Client: The target is an Actinomycetes enzyme of the catechol 2,3-dioxygenase-like lactoylglutathione lyase family, and the binder is an 87-residue minibinder.

Target sequence: MSVTSLYPVLMSRDVDAAASFYRDVIGFETTFESDWYVSLRLGAFELAILAYDHSTVPAGYRELPRGVIVNLEVGDVDAVHKQLAGRTGMNVVLPLRDEDFGQRHFIVAAPDGVLLDIIQPVAPSEDYASAYAQP

Starting design: SIQALYEKFLQNPQVQALLQQIAQGQGEPDHNELQMIYLIRRFVMEEGLTLEEAQELWKMMQAVMEELWREAERLGISPEQRRRRQQ

Predicted complex (target, then binder):
Amino acid sequence: MSVTSLYPVLMSRDVDAAASFYRDVIGFETTFESDWYVSLRLGAFELAILAYDHSTVPAGYRELPRGVIVNLEVGDVDAVHKQLAGRTGMNVVLPLRDEDFGQRHFIVAAPDGVLLDIIQPVAPSEDYASAYAQP
Amino acid sequence: SIQALYEKFLQNPQVQALLQQIAQGQGEPDHNELQMIYLIRRFVMEEGLTLEEAQELWKMMQAVMEELWREAERLGISPEQRRRRQQ
């Protein structure tokens, strides 16, 4: 199998609202736009938004996303948090924190039930590193 | 220009195949539209079209697809009309 691209198509109840979130809040660039389908990119990474009940979705699968986290690894999570956390209507569901295993992150709720985990890799805590080194 | 981008897009064998499929009355209209959107998205990524250029290309291709589909229906070669003639 030779994969030439990979991108999620996120089903949405309101395509314009979802696309606006990724474009205006997160900073994706719209590469194609219609009433029922919007394509977006952030550098080399893509995602798209599709009306959840569009006829091209197989019957029985016309539902909003469930159980999806999209990870955004960033170089400076504090800067991203400063830009995002103060925005009106932003739903931070996990406040910015360090995890002992080596990430500093926060989680926001995106439209349609998708979570965005915004992550900066960091060194593991000394307690975690000591436990890992003591098999 | 948009005309130059349009002409380059039409030279893509996958675009030509989709338009031929529509001209033969094949496929469902919504699926044909989605296939065209995928082709335009790929063209945008490969050639660096602006959003405005992509939207104009989409408008032009919608017009082409609609005309081809109407002509297929007029000629009686749509999937539904082919089934009627075989009965």
């Amino acid at each position: 199998m030779s994969v030439t691209s990979l991108y999620p198509v996120l089903m949405s109840r309101d395509v314009d609202a979802a696309a606006s979130f990724y474009r205006d809040v997160i900073g994706f660039e719209t590469t194609f736009e219609s009433d029922w389908y919007v394509s977006l990119r952030l550098g080399a990474f893509e995602l798209a938004i599709l009306a959840y009940d569009h006829s091209t979705v197989p019957a029985g699968y016309r539902e909003l996303p469930r159980g999806v986290i999209v990870n955004l690894e960033v170089g400076d999570v504090d800067a991203v948090h400063k830009q995002l956390a103060g925005r009106t209507g932003m739903n931070v569901v996990l406040p910015l924190r360090d995890e002992d295993f080596g990430q500093r992150h926060f989680i926001v709720a995106a439209p349609d039930g998708v979570l965005l985990d915004i992550i900066q890799p960091v060194a593991p805590s000394e307690d975690y590193a000591s436990a890992y080194a003591q098999p | 220009s948009i005309q130059a981008l349009y002409e380059k897009f039409l030279q893509n064998p996958q675009v030509q195949a989709l338009l031929q499929q529509i001209a033969q009355g094949q496929g469902e209209p919504d699926h044909n539209e989605l296939q065209m959107i995928y082709l335009i998205r790929r063209f945008v990524m490969e050639e660096g079209l602006t959003l405005e250029e992509a939207q104009e290309l989409w408008k032009m291709m919608q017009a082409v697809m609609e005309e081809l589909w109407r002509e297929a229906e007029r000629l009686g070669i749509s999937p539904e009309q082919r089934r009627r003639r075989q009965q």

How does the binder sit?

Consultant: All structures and outcomes here are computed, and none is measured. The binder's third helix lays L34, I37 and Y38 against an aromatic patch formed by the target's F32, W36 and Y37. At one end of that helix, D30 and H31 meet the target's H54–T56 loop. At the other, R41, V44 and M45 rest on the target's strands. The fourth helix adds L51, Q55 and W58 along the target's T30–E33.

Client: What does the mutation I37M do?

Consultant: It scores below the starting design, which remains the incumbent, the best so far. Isoleucine nestles against the target's F32, W36 and Y37, whereas methionine leaves the binder without a reliable placement. A flexible chain may fill this aromatic patch less well than a compact, branched one.

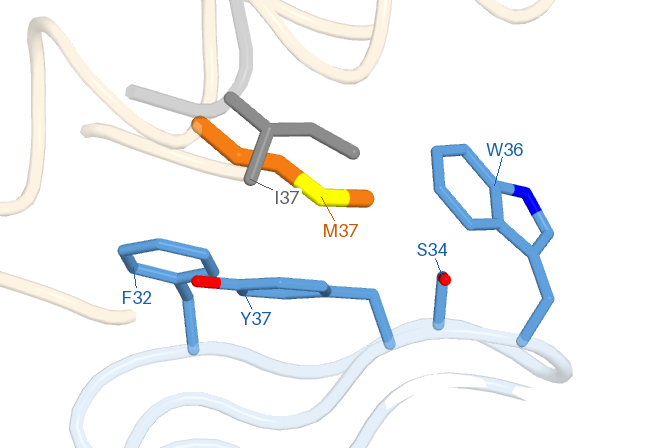
I37M beside the target's F32, S34, W36 and Y37, with the old side chain gray, the new one orange and target residues blue. Dashes in these pictures mark polar contacts in a single prediction; the discussion ignores those that don't recur across predictions.

Client: And E33F with Q55K?

Consultant: The pair scores below the incumbent. The binder's E33 originally grazes the target's W36, and its Q55 hydrogen-bonds to the backbone of the target's E33. With both replaced, the docking is uncertain, and neither mutation can be singled out.

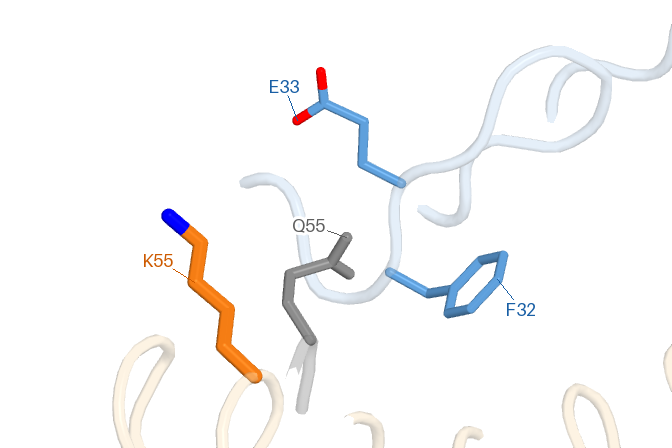
Q55K near the target's F32 and E33.

Client: What about D30I?

Consultant: This variant also scores below. Aspartate touches the target's H54 and hydrogen-bonds to S55. Isoleucine keeps the H54 contact and adds T56, but cannot make that bond. A bulky, greasy group may be a poor match for this polar loop.

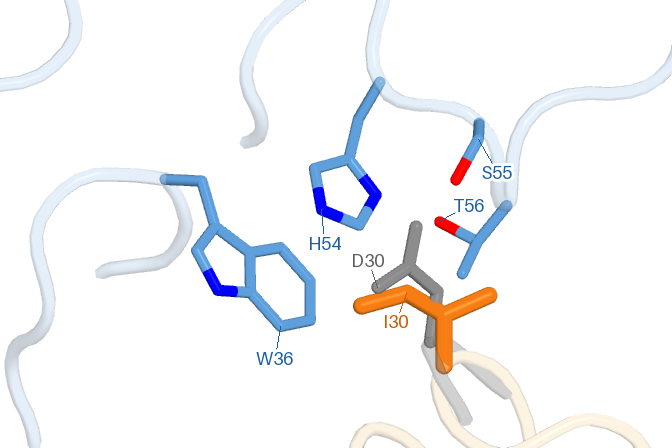
D30I with the target's W36, H54, S55 and T56.

Client: How does L34I fare?

Consultant: Its score falls below the incumbent's. Leucine reaches the target's W36, Y37 and T56, while isoleucine reaches only W36. The two are equal in size, so branching closer to the backbone probably costs the reach needed here.

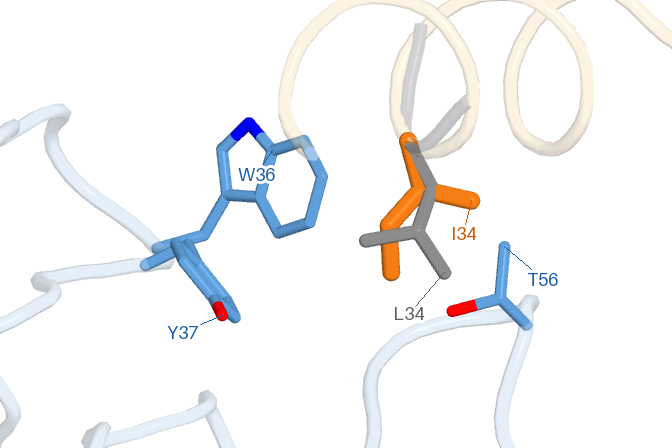
L34I against the target's W36, Y37 and T56.

Client: What happens with H31T?

Consultant: It scores about level, so the incumbent stays. Histidine leans on the target's T56, and the shorter threonine only brushes it. That contact seems to contribute little.

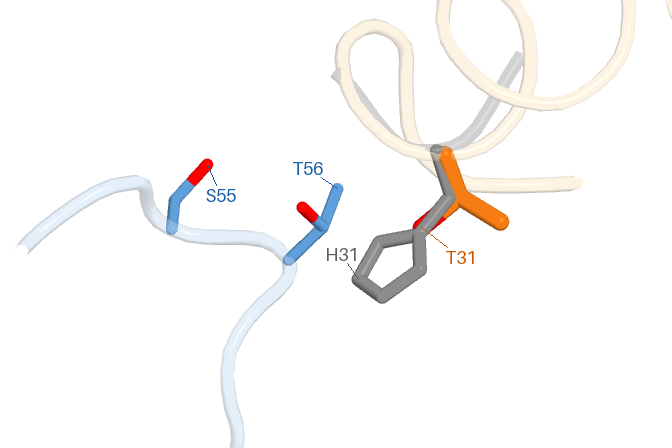
H31T beside the target's S55 and T56.

Client: And D30A?

Consultant: There is no real change, and aspartate is kept. Alanine gives up the hydrogen bond to the target's S55 and only skims H54, S55 and T56. The bond therefore looks dispensable, suggesting that the trouble with isoleucine is its bulk or shape.

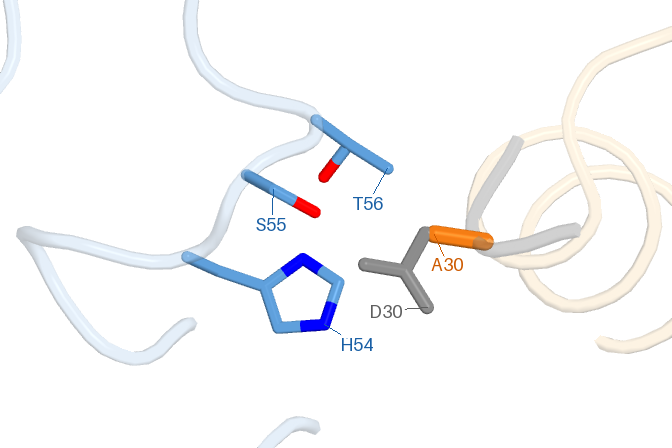
D30A facing the target's H54, S55 and T56.

Client: What does Y38M give?

Consultant: The variant ties with the incumbent, more or less, and is not adopted. Methionine rests on the target's Y37 as tyrosine does, although the binder's L34 loses touch with that residue. An aromatic ring appears unnecessary at position 38.

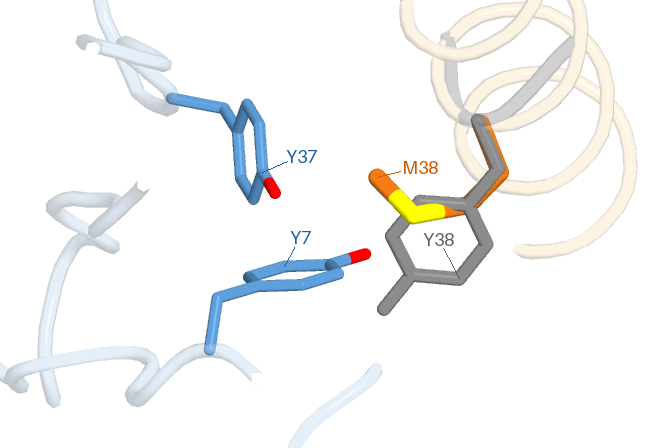
Y38M near the target's Y7 and Y37.

Client: How about Y38W together with I40S?

Consultant: Together they score below the incumbent. The binder's Y38 lies against the target's Y37 and its I40 grazes F32, but the variant has no dependable binding position. Tryptophan may crowd the site, or serine may remove useful hydrophobic surface; the pair cannot tell us which.

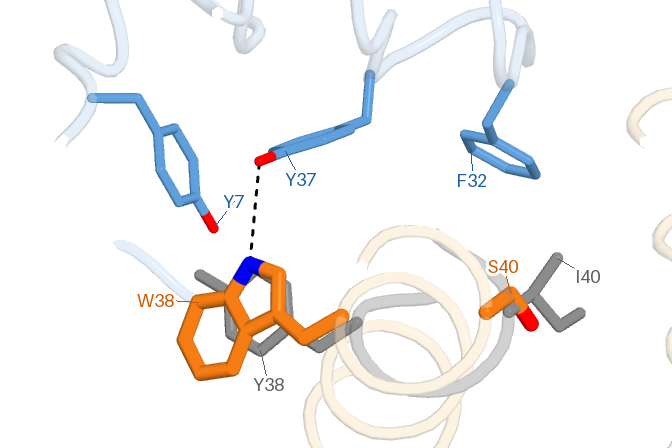
Y38W and I40S with the target's Y7, F32 and Y37.

Client: And I40F alone?

Consultant: That scores below too, despite fuller contact with the target's F32. The binder's E33 now meets the target's W36, its A54 meets T31, and its L49 backbone hydrogen-bonds to the target's R41. Meanwhile, the binder's Y38 leaves the target's Y37, and Q55 loses its backbone bond. The large ring may be nudging the binder into a less favorable seat.

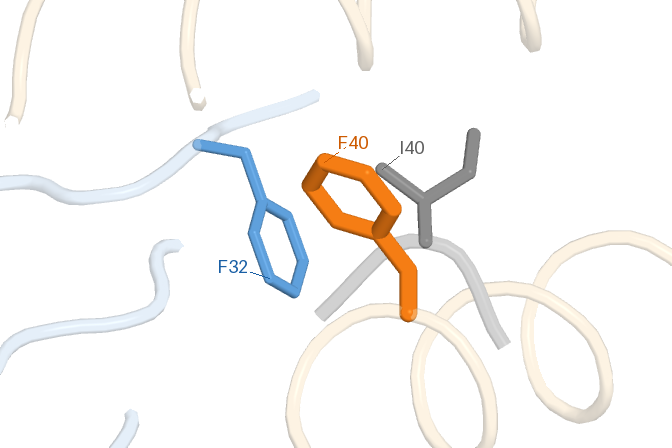
I40F next to the target's F32.

Client: What comes of L34A with I37Y?

Consultant: This variant scores far below the incumbent. The original side chains together cover the target's F32, W36, Y37 and T56, and without them no trustworthy pose emerges. Alanine could leave a hollow and tyrosine could overfill its space, but their effects cannot be separated.

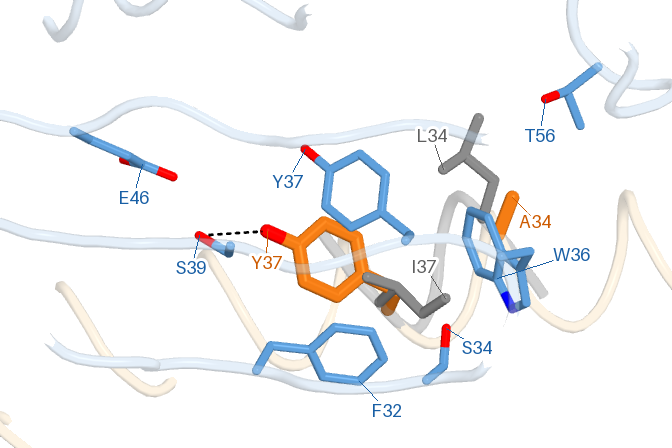
L34A and I37Y among the target's F32, S34, W36, Y37, S39, E46 and T56.

Client: What about I40V?

Consultant: It comes out roughly even, so isoleucine stays. Valine sits more firmly on the target's F32. The binder's R41 also reaches F32, and its E33 touches and hydrogen-bonds to the target's W36. The binder's L51 loses the target's T30, and Y38 and Q55 lose the same contacts as with I40F. Those shared losses alone thus cannot explain phenylalanine's result; its size is a likelier cause.

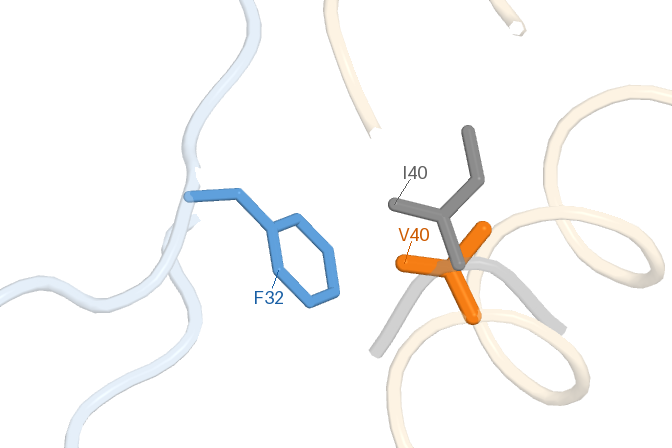
I40V beside the target's F32.

Client: How do R41H and E66R do together?

Consultant: They score above the incumbent, and both are carried forward. The binder's R41 touches the target's Y7 and forms a salt bridge with E46. Histidine instead fits against the target's T31, S39 and E46, hydrogen-bonding to all three, while the binder's R42 takes over the salt bridge. Position 66 has no lasting target contact before or after. The new polar network is a plausible explanation, though neither mutation is tested alone.

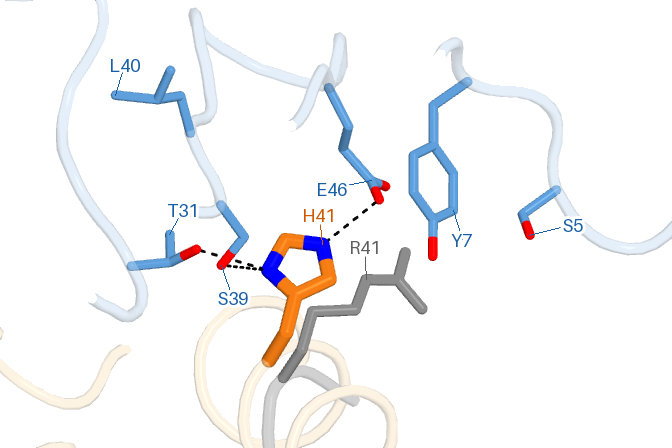
R41H with the target's S5, Y7, T31, S39, L40 and E46.

Client: What does Y38Q do on that background?

Consultant: It scores above the double mutant and becomes the incumbent. Where tyrosine simply lies against the target's Y37, glutamine hydrogen-bonds to it. Since methionine's plain contact made no difference on the starting design, the polar bond is the likely benefit.

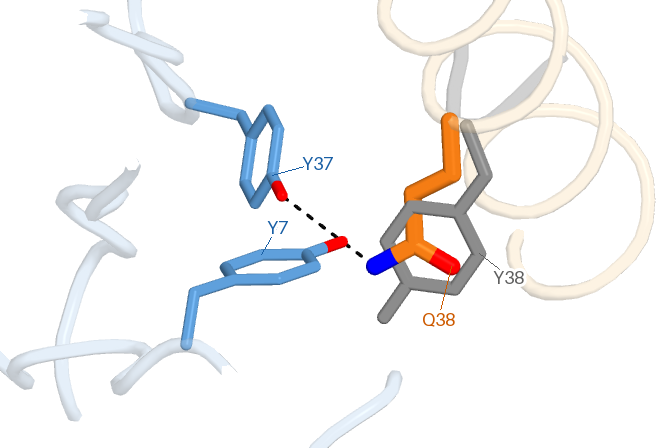
Y38Q near the target's Y7 and Y37.

Client: And A4E?

Consultant: The score hardly moves, and alanine is retained. This position lies in the binder's first helix, where neither residue holds a contact with the target, so the added charge has no obvious partner there.

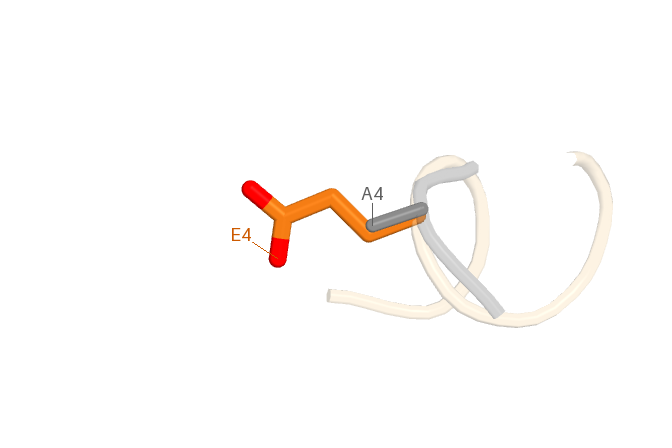
A4E, with no target residue close enough to draw.

Client: What is the effect of M45F?

Consultant: It scores far below the incumbent. Methionine fits against the target's R41, A44 and E46, but with phenylalanine the model cannot place the binder with confidence. A rigid ring probably cannot follow a surface that a slender, flexible chain can.

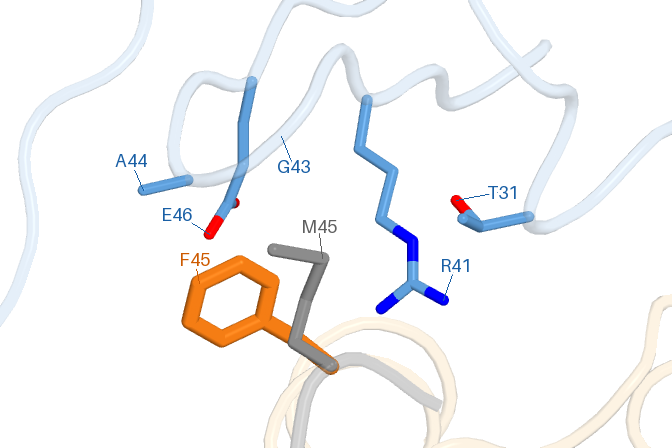
M45F by the target's T31, R41, G43, A44 and E46.

Client: What about N32H?

Consultant: This one scores above the incumbent and is kept. The position is on the binder's third helix, yet neither asparagine nor histidine stays in touch with the target. The contacts do not explain the gain.

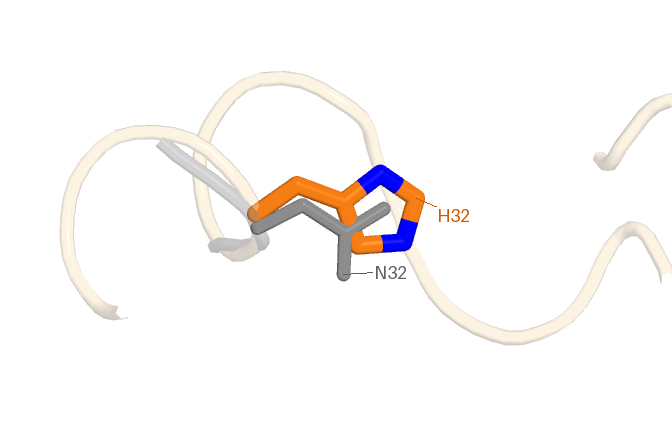
N32H, with no target residue near enough to be shown.

Client: Which design is best overall?

Consultant: The one carrying N32H, Y38Q, R41H and E66R. It scores far above the start, and its interface is predicted with confidence.

Final design: SIQALYEKFLQNPQVQALLQQIAQGQGEPDHHELQMIQLIHRFVMEEGLTLEEAQELWKMMQAVMRELWREAERLGISPEQRRRRQQ

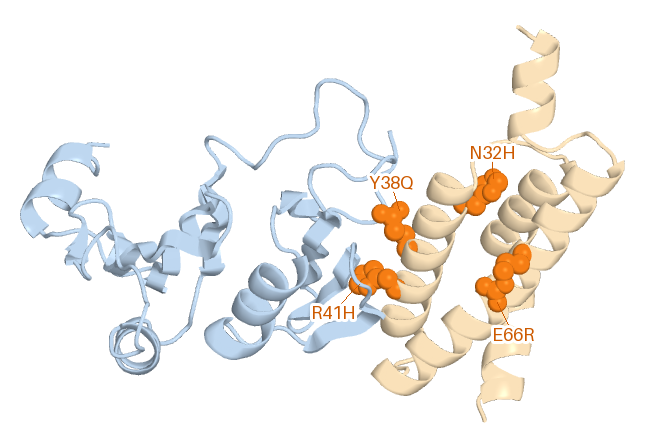
The whole final complex, with the target pale blue, the binder pale orange and side chains that differ from the start as orange spheres.

Client: So what does this target want from a binder?

Consultant: The predictions favor a closely fitted hydrophobic center with polar bonds beside it. On the binder, that means leucine at 34 and isoleucine at 37 over the target's aromatic patch, and flexible methionine at 45. The binder's V44, L51, Q55 and W58 line the target's T30–E33 strand, though none is varied alone.

For the polar bonds, they favor glutamine at 38, facing the target's Y37, and histidine at 41, facing T31, S39 and E46, with the binder's R42 also pairing with E46. That histidine's support comes jointly with E66R, and histidine at 32 helps for no evident reason. Binder positions 30 and 31 tolerate smaller residues, and 40 accepts isoleucine or valine.

The predictions argue against phenylalanine at 40 or 45, isoleucine at 30, and even the conservative swaps L34I and I37M. At the center of this interface, shape appears to matter as much as hydrophobicity.